Side-chain swaps in a nanobody against a polymerase/histidinol phosphatase N-terminal domain

The starting design is a nanobody modeled with all three CDRs and part of its framework against a polymerase/histidinol phosphatase N-terminal domain-containing protein from Anaerolineae. All structures here are computed, so every effect on binding is a prediction rather than a measurement.

Target: MKDNSRTIKAEFHCHTVCSPDSSNQLRPLIHTAHERGLSRLAITDHNKIGCALKAKEIDPELIVVGEEILTTGGELLAYYLSEEIPARLSPMETIERLKKQGAFIAVPHPFDIRRHGWKMDVLLEILPHVDALEVFNARCLRGGLNDRALAFAQEKGMRMQAGSDAHSLVELGLAMVELPAFDNPDELRAALEAGQISGRLLSPWDHLKASASIAFGKVISRK

Starting design: EVQLVESGGGLVQPGGSLRLSCAASGGTSKNDRMGWFRQAPGKEREFVAAINLIRGSAAYADSVKGRFTISADNSKNTAYLQMNSLKPEDTAVYYCAKIQVYRGRDWGQGTLVTVSS

Numbering is sequential along each chain, not by an antibody scheme. The binder's Arg33 hydrogen-bonds to the backbone of target Leu192, Glu193 and Gly195, at the end of a helix. CDR2 lies against target Gly157, Ala190 and Glu193, while CDR3 covers Phe136, Leu150, Met160 and Ile197. Framework residues Glu44, Glu46, Phe47 and Asp62 engage the target's N-terminal loop. Each step changes the binder and is compared with the incumbent, the best design so far.

Step 1. I54P/S57V changes CDR2, where Ile54 rests on target Gly157 and Ser57 hydrogen-bonds to target Glu193. The pair is predicted to destabilize the complex and is dropped. Pro54 has no lasting contact, Val57 only grazes Glu193, and binder Asp62 stops packing on target Asn4. Valine has no hydroxyl to offer the carboxylate and proline restricts the loop, so either could be responsible.

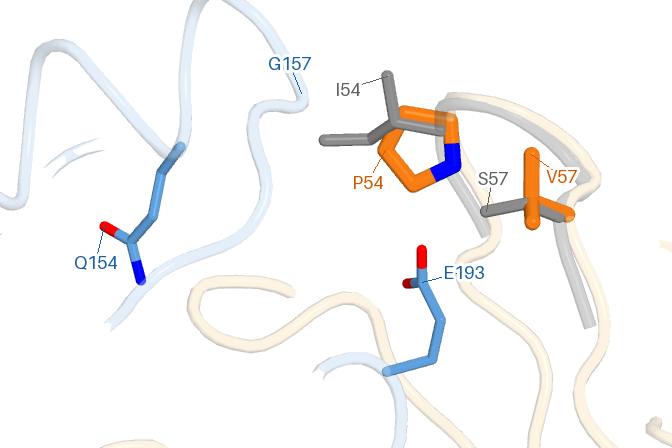
I54P/S57V near target Gln154, Gly157 and Glu193, with old side chains in gray, new ones in orange and target residues in blue. Dashes in these pictures mark polar contacts in a single prediction; the text goes by what most predictions agree on, which may be fewer bonds.

Step 2. N31Q/R105T replaces CDR1 Asn31, which brushes target Gln154, and CDR3 Arg105, which hydrogen-bonds to target Gln196 and the Ala194 backbone. The variant comes out behind in the prediction and is not kept. Gln31 has no steady partner, and Thr105 retains only the Gln196 bond. Binder Asp62 gains a salt bridge to target Lys2. The cost cannot be assigned to either swap.

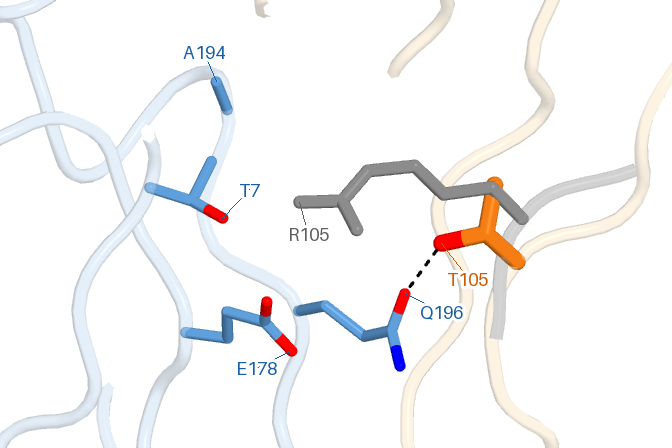
R105T with target Thr7, Glu178, Ala194 and Gln196.

Step 3. S29N/K30S alters CDR1 residues that have no persistent target contact. The predicted effect is neutral, and the incumbent stays. Asn29 remains free and Ser30 just reaches target Gln154. Elsewhere, binder Arg55 packs on target Arg159, and binder Glu44 loses its salt bridge to target Arg6. These peripheral positions appear to tolerate small polar residues.

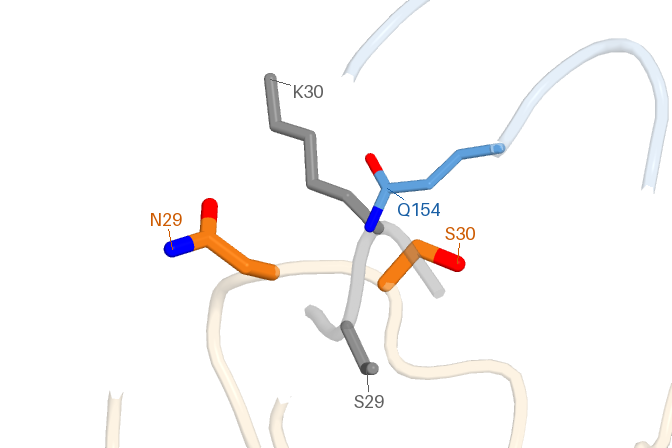
S29N/K30S beside target Gln154.

Step 4. R33T/I99L exchanges Arg33, which packs on target Glu193 and bonds to the surrounding backbone, and CDR3 Ile99, which packs on target Ala194. The result is expected to be a much weaker binder and is discarded. The model finds no reliable way to dock it. Threonine is too short to replace a guanidinium group reaching the carbonyls at a helix end, a plausible cause, although Leu99 may contribute.

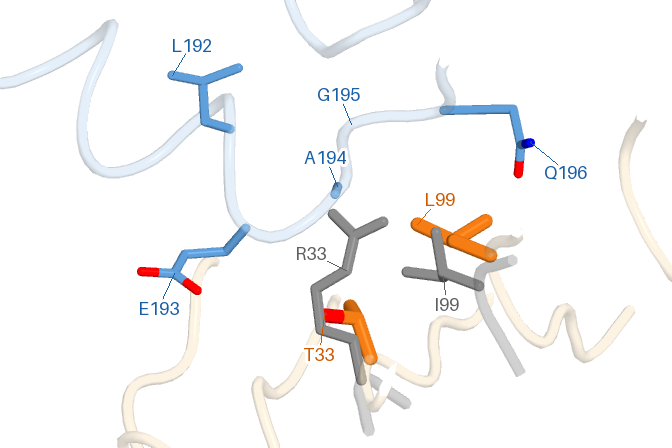
R33T/I99L with target Leu192, Glu193, Ala194, Gly195 and Gln196.

Step 5. R105S shortens the CDR3 arginine that bonds to target Gln196 and the Ala194 backbone. The swap is predicted to stabilize the complex, and this design becomes the incumbent. Ser105 keeps only the Gln196 bond, so the Ala194 bond seems dispensable. Removing a long, flexible side chain may ease the fit. However, Thr105 made the same contact in step 2, and the contacts do not show whether its extra methyl group or Gln31 explains the difference.

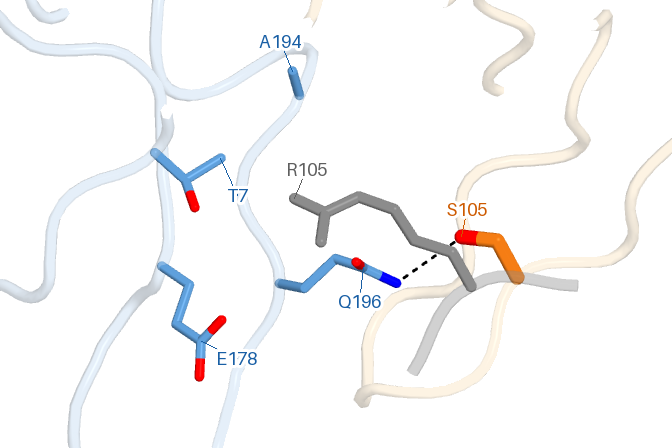
R105S with target Thr7, Glu178, Ala194 and Gln196.

Step 6. Y102M replaces a CDR3 tyrosine that packs on target Phe136 and Ile197 and bonds through its backbone to Gln196. The predicted effect is negative, so tyrosine stays. Met102 touches Phe136, Leu150 and Ile197, and binder Asn52 gains a bond to the target Gly157 backbone. However, binder Ile99, Gln100 and Met102 fail to keep the loop's contacts with Gln196, and binder Val101 leaves Leu150. A rigid ring may position CDR3 better than a flexible chain.

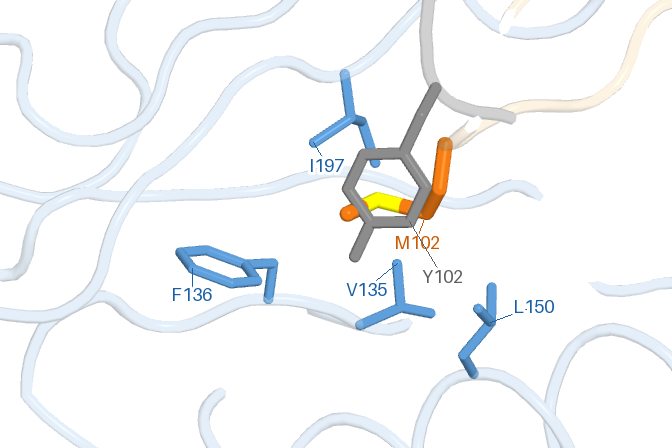
Y102M among target Val135, Phe136, Leu150 and Ile197.

Step 7. A50F/G104E enlarges CDR2 Ala50, which packs on target Glu193 and Ala194, and CDR3 Gly104, which skims target Gln196. The variant falls far behind in the prediction and is rejected. Phe50 touches the same residues as alanine, and Glu104 finds no partner. Binder Arg33 loses its bond to the Glu193 backbone, while binder Ile99 and Ala61 leave target Ala194 and Ser5, respectively. The ring may wedge the surfaces apart, though losing the glycine could also matter.

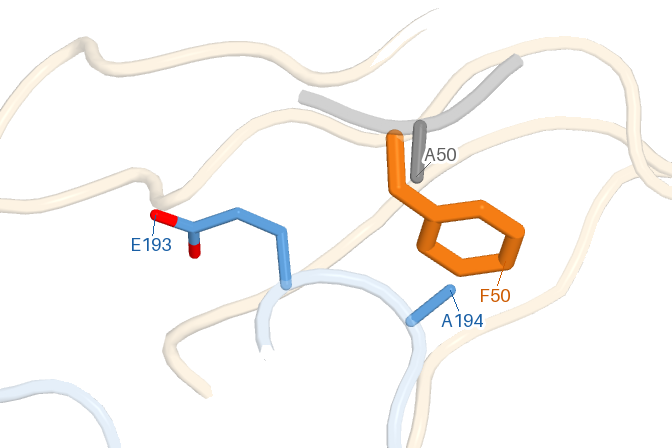
A50F against target Glu193 and Ala194.

Step 8. K30N replaces CDR1 Lys30, which packs on target Gln154 in the current model. Predicted binding is essentially unchanged, and lysine is retained. Asn30 makes no regular contact, suggesting that the lysine's packing and charge contribute little.

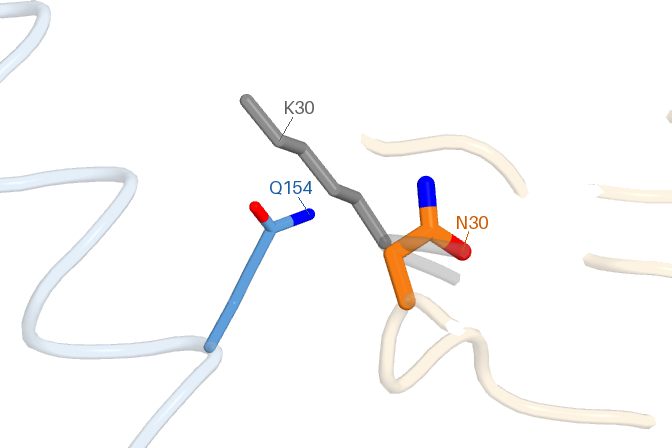
K30N beside target Gln154.

Step 9. D32Y puts an aromatic ring in place of a CDR1 aspartate that scarcely reaches target Gln154. The design is expected to be a stronger binder and becomes the incumbent. Tyr32 packs on target Gln154, Gly157 and Met160 and hydrogen-bonds to the Met158 backbone. Binder Asn52 gains a bond to the Gly157 backbone and binder Gly104 one to target Gln196, while binder Tyr102 leaves target Phe136. Tyrosine probably suits this site because its ring covers surface that aspartate left unused, with its hydroxyl available to the backbone.

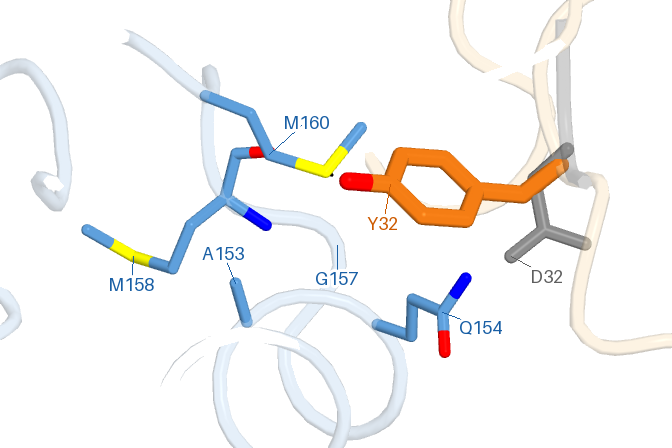
D32Y with target Ala153, Gln154, Gly157, Met158 and Met160.

Step 10. R33T/Y102L removes Arg33, still bonded to the target's helix end, and Tyr102, which packs on target Ile197 and bonds through its backbone to Gln196. The predicted effect is strongly negative, and the incumbent stands. No dependable binding orientation emerges. R33T is the swap shared with step 4, which points to Arg33 as an anchor, although it is not changed alone in either step.

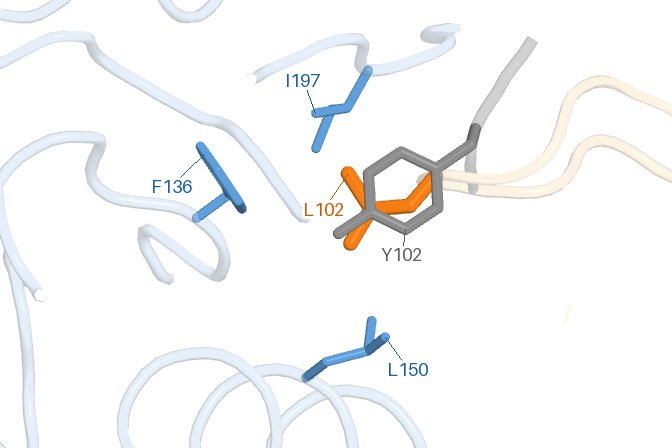
Y102L with target Phe136, Leu150 and Ile197.

Step 11. R55L/G104T replaces CDR2 Arg55, which packs on target Gly157 near the like-charged Arg159, and Gly104, whose backbone bonds to target Gln196. The pair is predicted to destabilize the complex severely and is set aside. Leu55 still touches Gly157, and Thr104 adds a side-chain bond to Gln196. Binder Ile99 and Tyr102 lose their Gln196 contacts, and the salt bridge from binder Asp62 to target Lys2 disappears. Any relief of charge repulsion is outweighed, perhaps because threonine distorts CDR3 or because the arginine is useful.

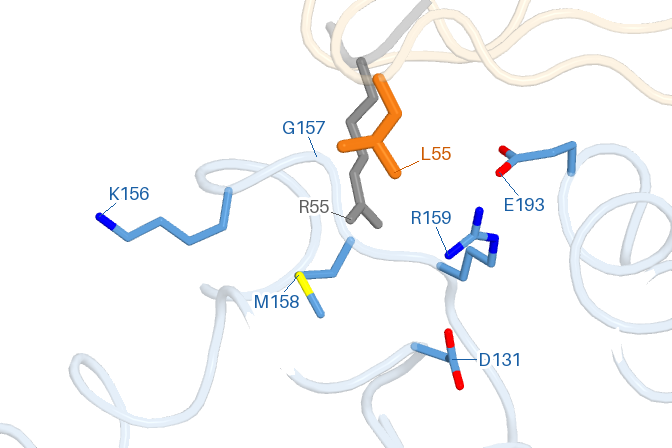
R55L with target Asp131, Lys156, Gly157, Met158, Arg159 and Glu193.

Step 12. K30Y/I54F introduces rings at Lys30, which packs on target Gln154, and Ile54, which packs on target Gly157. The prediction places the variant well behind the incumbent, which is retained. Tyr30 only grazes Gln154, Phe54 spreads over target Lys156 and Gly157, and binder Gly104 loses its bond to target Gln196. Earlier changes at position 30 were tolerated, which casts suspicion on Phe54, but none of them was as bulky as tyrosine.

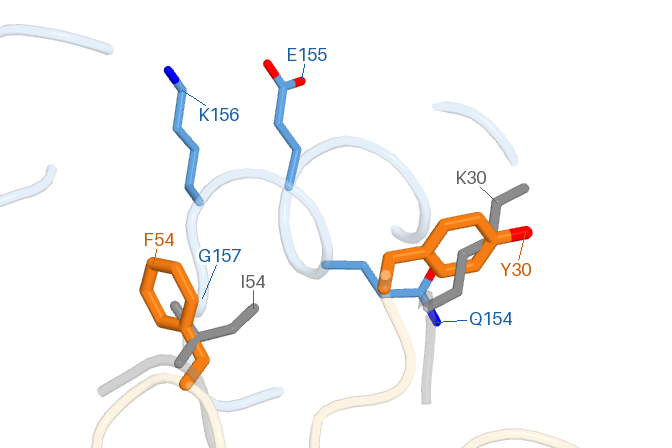
K30Y/I54F with target Gln154, Glu155, Lys156 and Gly157.

Step 13. Y102F removes the hydroxyl from Tyr102, which packs on target Ile197 and makes a backbone bond to target Gln196. The two designs come out level in the prediction, so tyrosine stays. Phe102 preserves both interactions. Together with the methionine result, this suggests that the ring matters more than the hydroxyl.

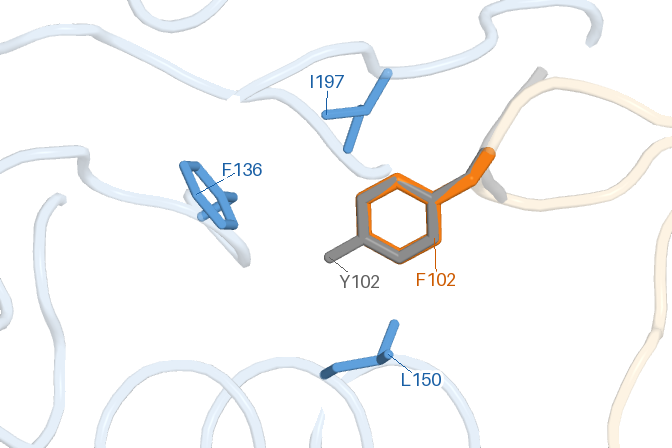
Y102F with target Phe136, Leu150 and Ile197.

Step 14. A58T/S105P changes CDR2 Ala58, at the fringe of target Ala190, and Ser105, which hydrogen-bonds to target Gln196. The predicted effect is positive, and both swaps are carried forward. Thr58 and Pro105 only brush those same partners. Binder Ile99, Gln100 and Tyr102 give up Gln196 contacts, while binder Ala50, Val101 and Tyr102 gain packing on target Glu193, Ile197 and Phe136, respectively. Proline may settle CDR3 onto the hydrophobic patch, but its contribution cannot be separated from that of Thr58.

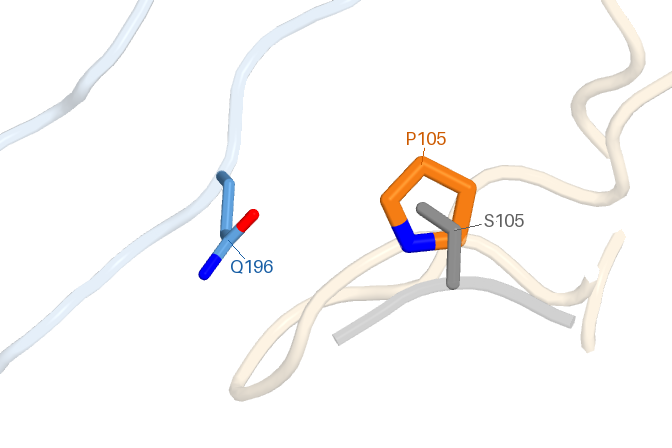
S105P beside target Gln196.

Step 15. Y102L/G104Y replaces Tyr102, now on target Phe136 and Ile197, and Gly104, now marginally in contact with target Gln196. The variant is expected to be a weaker binder and is not adopted. Leu102 keeps the packing, extends to target Ser198 and Gly199, and forms a backbone bond with Ile197, while Tyr104 has no stable contact. Binder Tyr32 gains contact with target Ala153, but binder Arg33 disengages from target Glu193 and binder Glu46 loses its bond to target Ser5. The wider local contact may come at the expense of these more distant interactions.

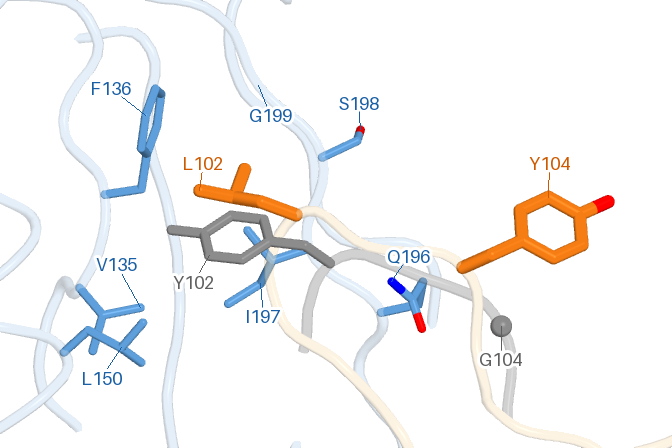
Y102L/G104Y with target Val135, Phe136, Leu150, Gln196, Ile197, Ser198 and Gly199.

Step 16. Y102F is tested in the Thr58/Pro105 background, where Tyr102 packs on target Phe136 and Ile197. The prediction shows no appreciable change, leaving the incumbent in place. Phe102 keeps those contacts and adds target Leu150, again suggesting that either ring serves.

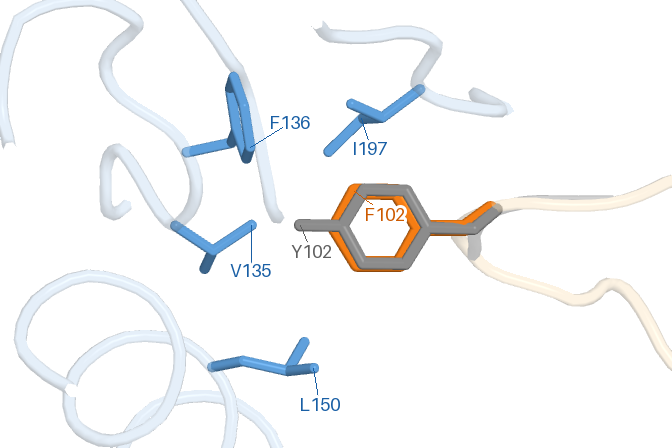
Y102F among target Val135, Phe136, Leu150 and Ile197.

Step 17. V101D/R103K changes neighboring CDR3 residues. Val101 packs on target Leu150, Met160 and Ile197 and pairs with the Ile197 backbone, whereas Arg103 hardly touches target Gln196. The swaps are predicted to destabilize the complex greatly and are discarded. Asp101 retains only a glancing contact with Ile197, and Lys103 has none that persists. Binder Tyr102 gains a bond to target Asp147, but binder Tyr32 loses its hold on target Gly157 and Met158. A carboxylate in a hydrophobic site is the likelier cause, since the other swap is conservative and peripheral.

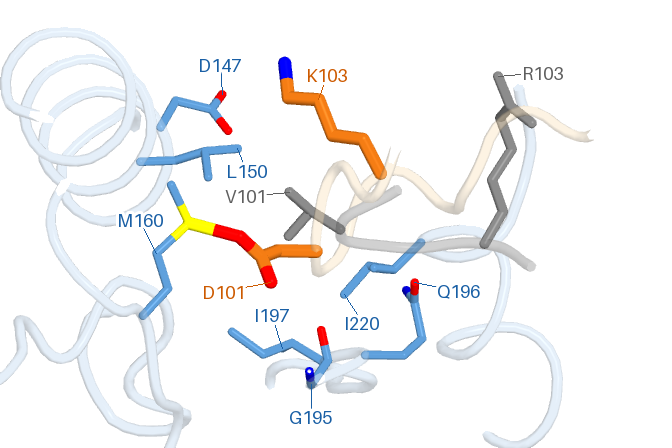
V101D/R103K with target Asp147, Leu150, Met160, Gly195, Gln196, Ile197 and Ile220.

The best design overall is the incumbent from step 14, which differs from the start by D32Y/A58T/R105P. It is expected to be a much stronger binder than the starting design, and its interface is modeled with confidence.

Final design: EVQLVESGGGLVQPGGSLRLSCAASGGTSKNYRMGWFRQAPGKEREFVAAINLIRGSTAYADSVKGRFTISADNSKNTAYLQMNSLKPEDTAVYYCAKIQVYRGPDWGQGTLVTVSS

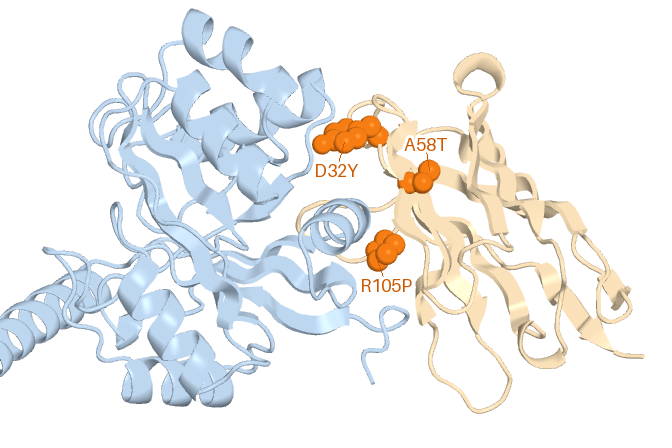
The final complex, with the target in pale blue, the binder in pale orange and side chains that differ from the start as orange spheres.

Against this target, the predictions favor arginine at binder position 33, bonding to the backbone of target Leu192, Glu193 and Gly195, and tyrosine at 32, covering target Gln154, Gly157 and Met160. The hydrophobic patch formed by target Phe136, Leu150, Met160 and Ile197 appears to want a nonpolar residue such as valine at binder position 101 and an aromatic ring at 102. At 105, serine is favored over arginine, and proline paired with Thr58 is favored further. Binder positions 29 and 30 accept small polar residues.

On the evidence of paired swaps, the predictions also favor keeping binder Ala50 small, Gly104 as glycine, and Ile54, Arg55 and Ser57 in CDR2. The framework contacts with the target's N-terminal loop are present in the final model but are not tested directly. The changes to avoid are shortening Arg33, placing a charge at 101, removing the ring at 102, and adding bulk at 50, 54 or 104.